Side-chain substitutions in a minibinder against a DUF1697 protein

The target is a DUF1697 domain-containing protein from Nocardioides piscis.

Target sequence: MTTHVAFLRAINLGAKRKFPKDAIKAACEAAGFSDVETYINTGNVRVTSTLRSRAKVETRLEEAFSQAAGFEVPTIAFSQSELAAVGDDAEELHAERELARHYVLLLKEDPRDAAAIEALSTDEHRAVVRNRACHLLLGPSYEQGGVDPLRVEKLLGVATNRNYTVISTLVKKWC

Starting minibinder sequence: MKITDKLLKELFENAEEEGAKDYKEFLDEVRIKLTERLQGADPEEIKEYLKNVDEISKRVEKFVKKKLQ

A model of the two together, with the target as the first chain:
Amino acid sequence: MTTHVAFLRAINLGAKRKFPKDAIKAACEAAGFSDVETYINTGNVRVTSTLRSRAKVETRLEEAFSQAAGFEVPTIAFSQSELAAVGDDAEELHAERELARHYVLLLKEDPRDAAAIEALSTDEHRAVVRNRACHLLLGPSYEQGGVDPLRVEKLLGVATNRNYTVISTLVKKWC
Amino acid sequence: MKITDKLLKELFENAEEEGAKDYKEFLDEVRIKLTERLQGADPEEIKEYLKNVDEISKRVEKFVKKKLQ
């Protein structure tokens, strides 16, 4: 039995994209997953199965979610060890310097050009690509509304954002 | 996509669940989730968002400010 953590993109954002926690849990269980637990309404779920391939878990979940929700739900899965590595990176980077914000963009696939993403960094605002995550480390002068996910999406492929607090919490709870 | 008070309330509640505590954090979280929704949107939804981005930003700011009073 192996445990994975999945992140659902763009759910519960308006009436046409409602996918509540109870429905997420029921969809996972109907697809044959056990020990299913959700965390808050932004699409974070732990699942357990006999599947050992992250890619197979991810595909199975996407099929189940699409069928249950009635719309496509891009889904990004991590094994417990993969998410723990993201958490270790996040903790290290969070402690290196004073930050106004720390966002973690979880990536469905390794980016084609991590160096191009990291080259977007400035002295105060860093982008660090590691372990299928892009950390946005925004320094103390950061102004609200400065994040541009559309620009980052061109370089990252399928991604979904969680803040440092959520990542830290999920690693503690599920890894 | 129409920006309604119901949508803004949902975005605010999601930000609160993710641990946002002050005005600037709420603005960032709400804005990030709204624009992430656009990543899967068709070109017409993106065009409509870009056409109205300043007004959308003002509504988000006003809503967050009011909720934190």

All structures and binding effects described here are computed predictions, not measurements.

The first variant combines E18R in the binder's first helix with R37K in its second. It is predicted to bind worse than the starting design, which serves as the reference. There, binder E18 rests against target I40, T42 and V166 and hydrogen-bonds to T42 and N163, while binder R37 lies against target L13 and R17. Arginine at position 18 reverses the charge and may be too long for this site, but the variant has no reliable modelled pose, and the two substitutions cannot be separated.

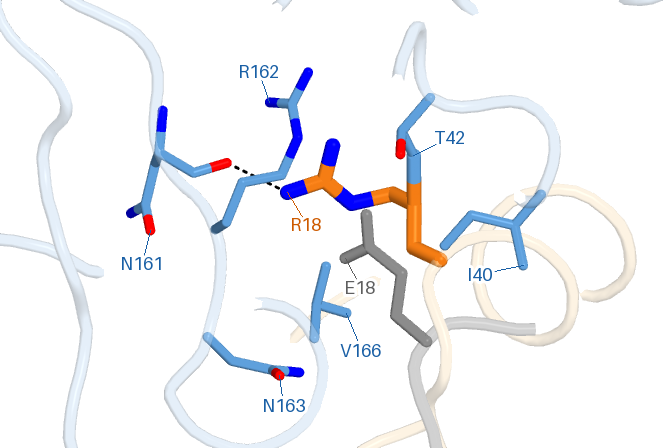
Binder substitution E18R, with the old side chain in gray, the new one in orange, and target residues including I40, T42, N163 and V166 in blue. Dashes in these pictures mark polar contacts in a single prediction; only those that persist from model to model count as bonds in the text.

With L11W and E25P, predicted affinity is much lower. Binder L11 normally meets target L13, and binder E25, in the second helix, leans on target R101. Tryptophan may crowd the leucine pair, and proline, lacking a backbone NH, tends to disturb helices. The pose is too uncertain to confirm either idea.

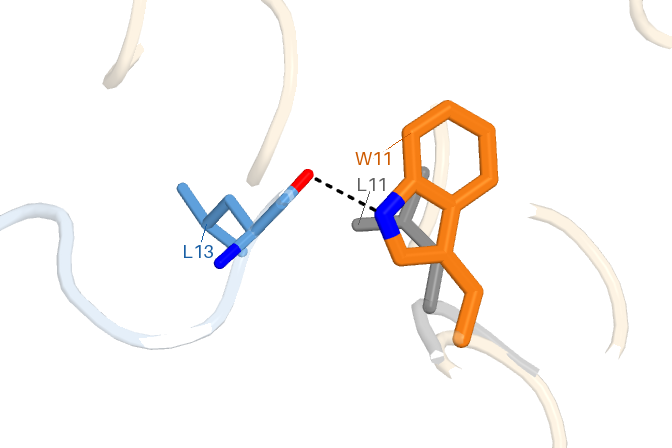
Binder substitution L11W beside target L13.

D22Q together with K33Q is predicted to impair binding. Binder D22, in a loop, only grazes target R101. Binder K33 hydrogen-bonds to the backbone of target N161 but sits near the like charge of R162. Glutamine should relieve that repulsion, yet the pair brings no benefit, and there is no dependable pose to show why.

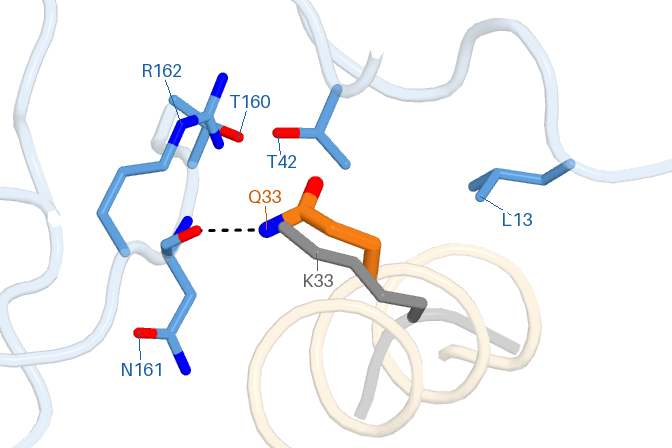
Binder substitution K33Q near target T160, N161 and R162.

The variant carrying E10N and D22Y is predicted to bind far more weakly. In the reference, binder E10 hydrogen-bonds to the backbone of target G14 and forms a salt bridge with target K18. Neutral asparagine cannot make that bridge, and tyrosine adds bulk to the binder's loop. Losing two acids beside a basic surface may be costly, though the new contacts cannot be placed with confidence.

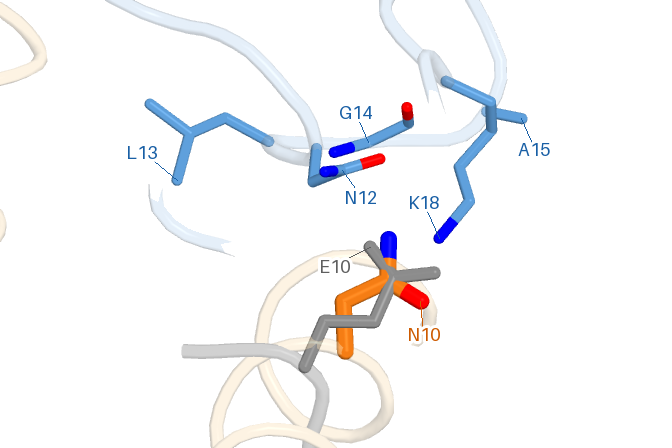
Binder substitution E10N near target G14 and K18, with the variant laid onto the reference pose.

L11K alone is predicted to bind much worse. No trustworthy pose emerges, but the substitution puts a charge where binder L11 touches the hydrophobic target L13. A reasonable inference is that this position needs a nonpolar side chain, and the earlier tryptophan variant gives no encouragement to a bulky one.

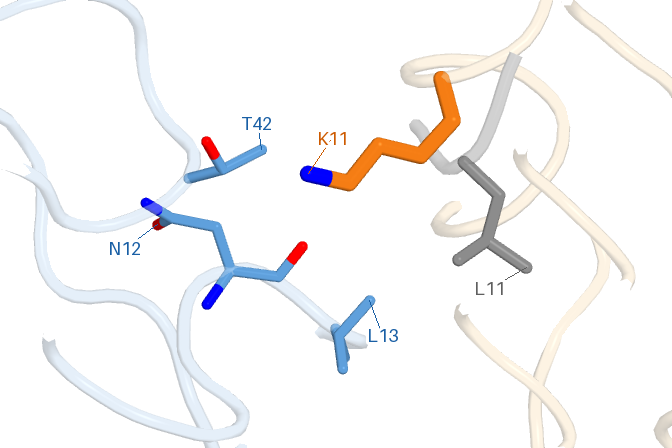
Binder substitution L11K near target N12, L13 and T42, with the variant laid onto the reference pose.

Predicted affinity is also far lower with K24L and E25L. Both positions lie early in the binder's second helix, where the K24 backbone hydrogen-bonds to target R101 and E25 lies against that arginine. Leucine retains the backbone groups, but two greasy side chains may suit this charged neighborhood poorly. The variant's own placement is uncertain.

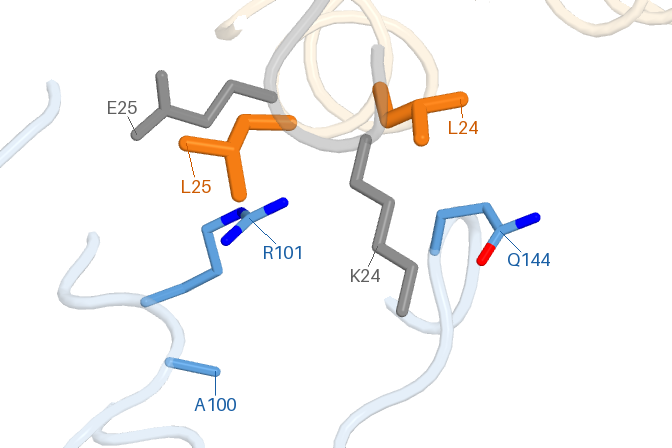
Binder substitutions K24L and E25L near target A100, R101 and Q144, with the variant laid onto the reference pose.

G40E, at the end of the binder's second helix, is predicted to improve binding greatly. The glycine hardly reaches target R9. Glutamate forms a salt bridge with R9 and fits against target A10, R17 and P74, and binder R37 gains a hydrogen bond to the backbone of target L13. The likely lesson is that an unfilled space flanked by arginines rewards a side chain that supplies both contact surface and negative charge. This variant becomes the reference.

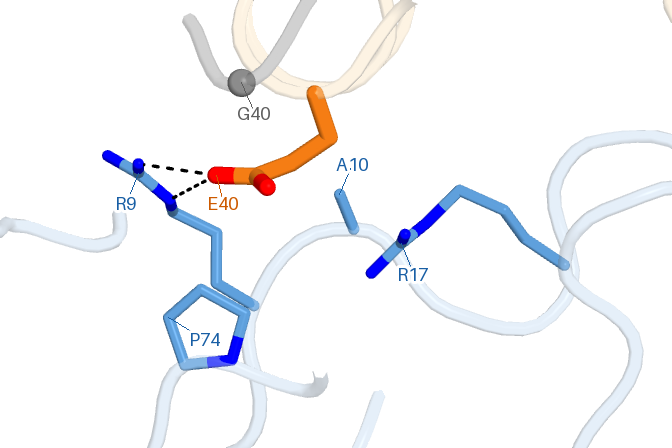
Binder substitution G40E among target R9, A10, R17 and P74.

On this background, D28H with E36Q is predicted to bind far worse. Both sit in the binder's second helix. Binder D28 makes a salt bridge with target R101 and hydrogen bonds to Y142 and the G145 backbone, whereas histidine merely rests on R101 and Y142. Binder E36 lies against target R9 and hydrogen-bonds to T160, whereas glutamine only brushes other residues. Binder E29 picks up a salt bridge with R101, and contacts along the first helix shift. Both acids lose specific interactions, so either or both could explain the decline.

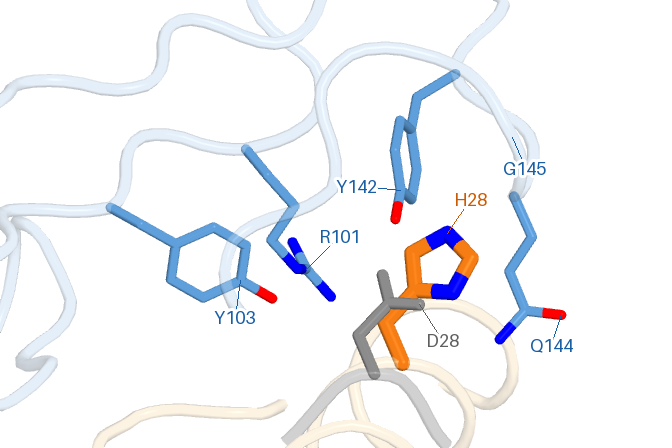
Binder substitution D28H near target R101, Y103, Y142 and G145.

E25A paired with E40R is predicted to bind much more weakly. Alanine shortens the binder side chain that meets target R101, and arginine replaces the salt-bridging glutamate with a positive charge near target R9 and R17. Repulsion is a plausible cause, but the pose is unreliable and E25A may contribute.

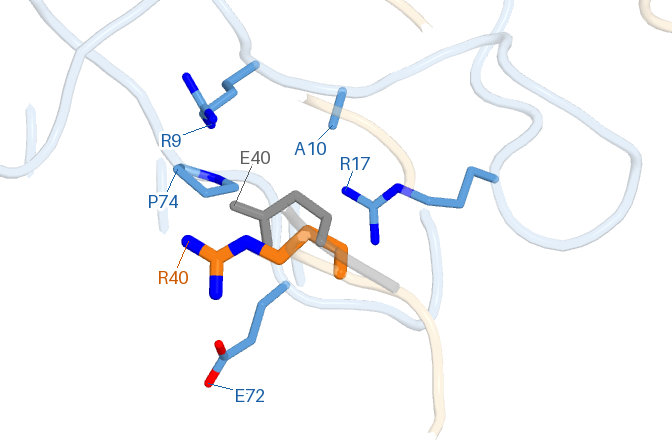
Binder substitution E40R near target R9, A10, R17 and P74.

With E10D and E18Q, both in the binder's first helix, predicted affinity is higher. The shorter D10 gives up the salt bridge to target K18, keeps the hydrogen bond to the G14 backbone, and settles against target N12 and L13. Binder Q18 keeps its hydrogen bonds to target T42 and N163 but loses the packing on I40, T42 and V166. Nearby, binder K6 and L7 now touch target G14, and binder N14 exchanges packing on target T42 for a hydrogen bond. The helix may sit more snugly against the target loop, although neither substitution can be credited alone. Both are carried into the new reference.

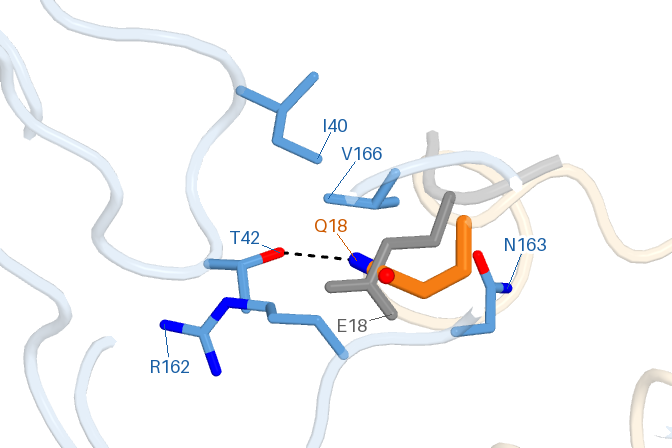
Binder substitution E18Q near target I40, T42, N163 and V166.

E29M, in the binder's second helix, is predicted to impair binding severely. Glutamate hydrogen-bonds to target N163, while methionine only lies against it. Binder N14 and Q18 also lose their hydrogen bonds to target T42, though Q18 gains one to the N163 backbone. Similar length is apparently not enough here, perhaps because the carboxylate supports a polar network spanning both helices.

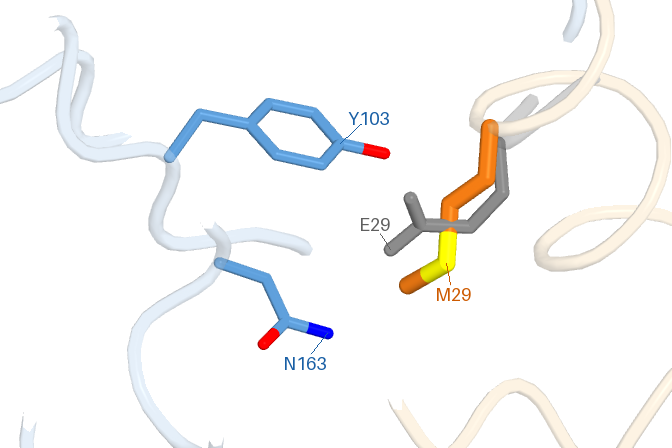
Binder substitution E29M near target Y103 and N163.

R37Y with Q39K gives a much lower predicted affinity. Tyrosine still touches target L13, but loses the arginine's hydrogen bond to that residue's backbone and its contact with target R17. Binder Q39, also in the second helix, hydrogen-bonds to target R9, and lysine replaces this bond with a close approach of like charges. The salt bridge from binder E45 to target K16 disappears too.

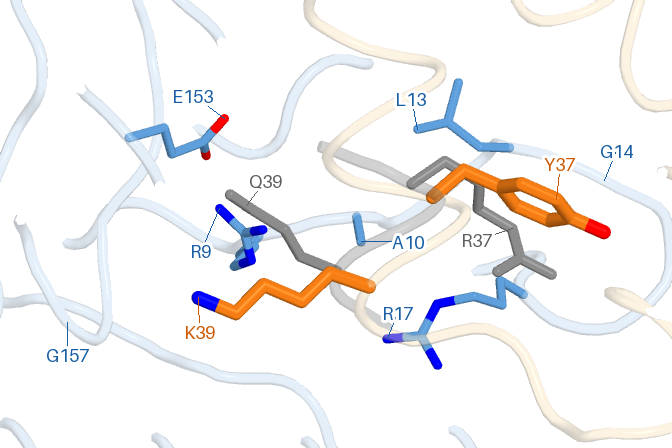
Binder substitutions R37Y and Q39K near target R9, L13, R17 and E153.

Q39K by itself is predicted to bind far worse, so it does not need R37Y to do harm. Its pose is uncertain, but the chemistry offers an explanation: glutamine can accept a hydrogen bond from target R9, while lysine cannot and would repel it.

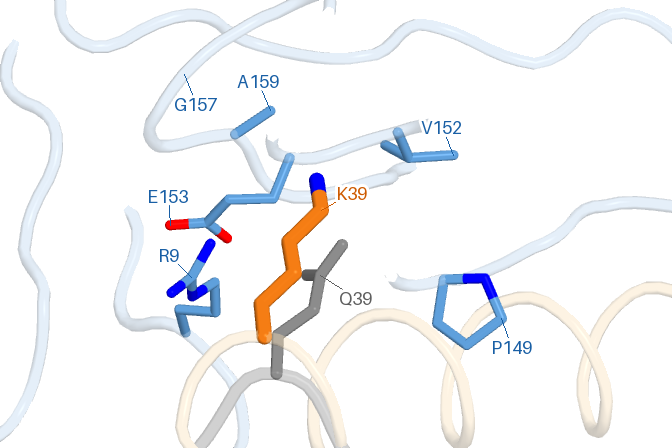
Binder substitution Q39K near target R9, P149 and E153, with the variant laid onto the reference pose.

Combining K24E with Q39K again yields a variant predicted to bind much more weakly, with no convincing pose. In this reference, binder K24 rests on target Q144. Making it acidic restores the net charge but does not rescue Q39K, which suggests a local problem beside target R9. The effect of K24E alone remains unknown.

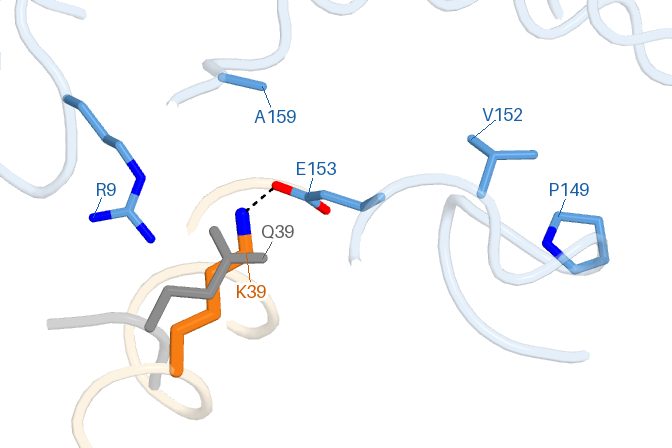
Binder substitution Q39K near target R9, V152, E153 and A159.

D10S and N14I together are predicted to impair binding substantially. Binder S10 keeps the hydrogen bond to the target G14 backbone but loses contact with N12 and L13. Binder I14 packs against target L13 and T42, at the price of asparagine's hydrogen bond to T42. Binder Q18 gains packing on target T42 and V166, while binder K6 leaves target G14. The added nonpolar contact seems not to repay these losses.

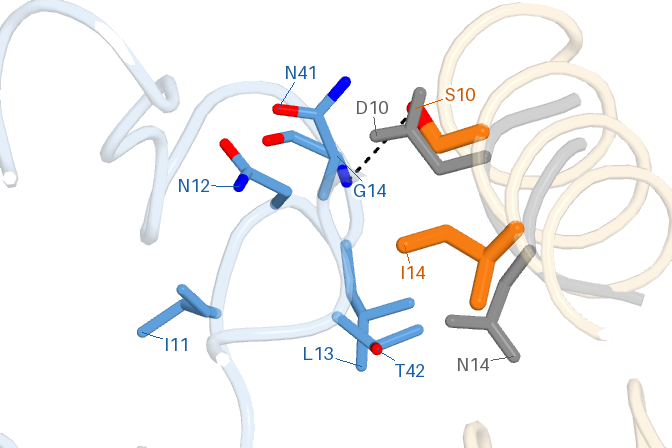
Binder substitutions D10S and N14I near target N12, L13, G14 and T42.

For Y23E, at the start of the binder's second helix, predicted affinity is far lower. Tyrosine only skims target Q144, and glutamate makes no lasting target contact, which hardly explains so large an effect. Losses appear elsewhere: binder L27 leaves target Q144, binder K33 leaves target L13, and binder E45 loses its salt bridge to target K16. The tyrosine may help hold the binder's helices in position.

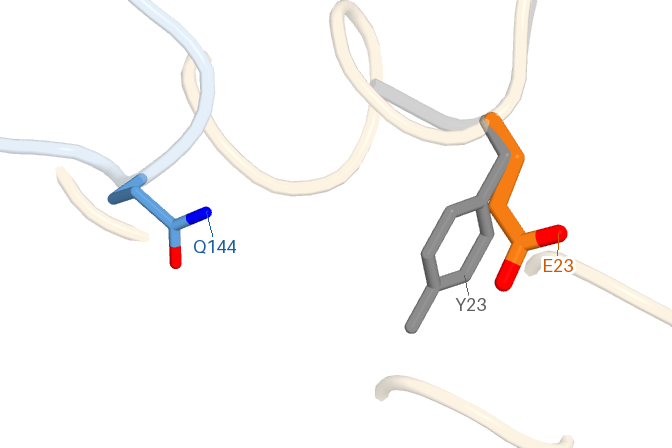
Binder substitution Y23E near target Q144.

The variant with E40V and E45R is predicted to bind worse. Binder V40 still fits against target R9, A10, R17 and P74, but cannot form a salt bridge. In the third helix, binder R45 loses the glutamate's bridge to target K16 and finds no stable partner. The retained packing may explain why the decline is milder than in the E40R variant, although the accompanying substitutions differ.

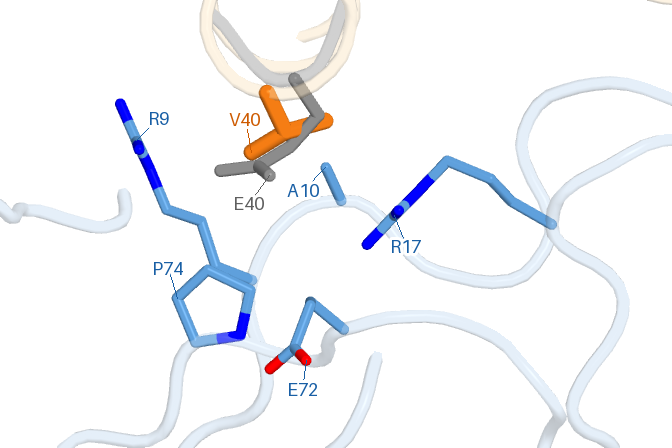
Binder substitution E40V among target R9, A10, R17 and P74.

The best design overall carries E10D, E18Q and G40E. It has a confidently modelled interface and is predicted to bind far more tightly than the starting design.

Final sequence: MKITDKLLKDLFENAEEQGAKDYKEFLDEVRIKLTERLQEADPEEIKEYLKNVDEISKRVEKFVKKKLQ

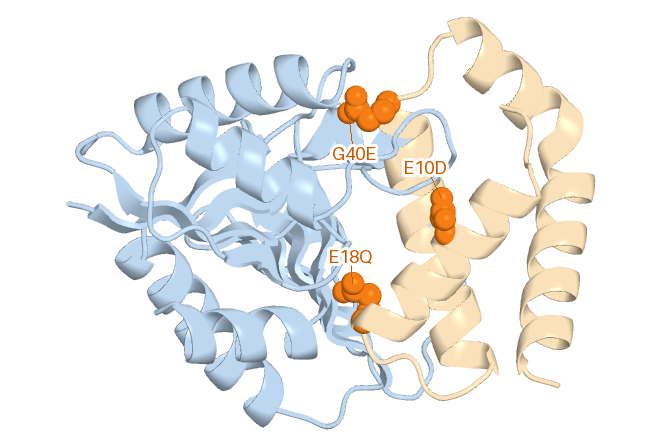
The final complex, with the target in pale blue, the binder in pale orange, and side chains that differ from the start as orange spheres.

Against this target, the predictions favor acids placed beside its basic residues. The clearest case is binder E40, which fills the space by target R9, A10, R17 and P74. Binder D28 at target R101, E36 at R9 and T160, and E45 at K16 fit the same pattern, though they are changed only in pairs. Hydrogen bonding also appears important, with binder E29 at target N163, neutral Q39 at target R9, and N14 and Q18 at target T42. Around target L13, the predictions favor a nonpolar binder L11 and the short D10, the latter in combination with Q18. Binder Y23 is worth retaining despite its slight contact. They disfavor positive charge near target R9, lysine at binder position 11, and exchanging a hydrogen-bonding side chain for one that only packs.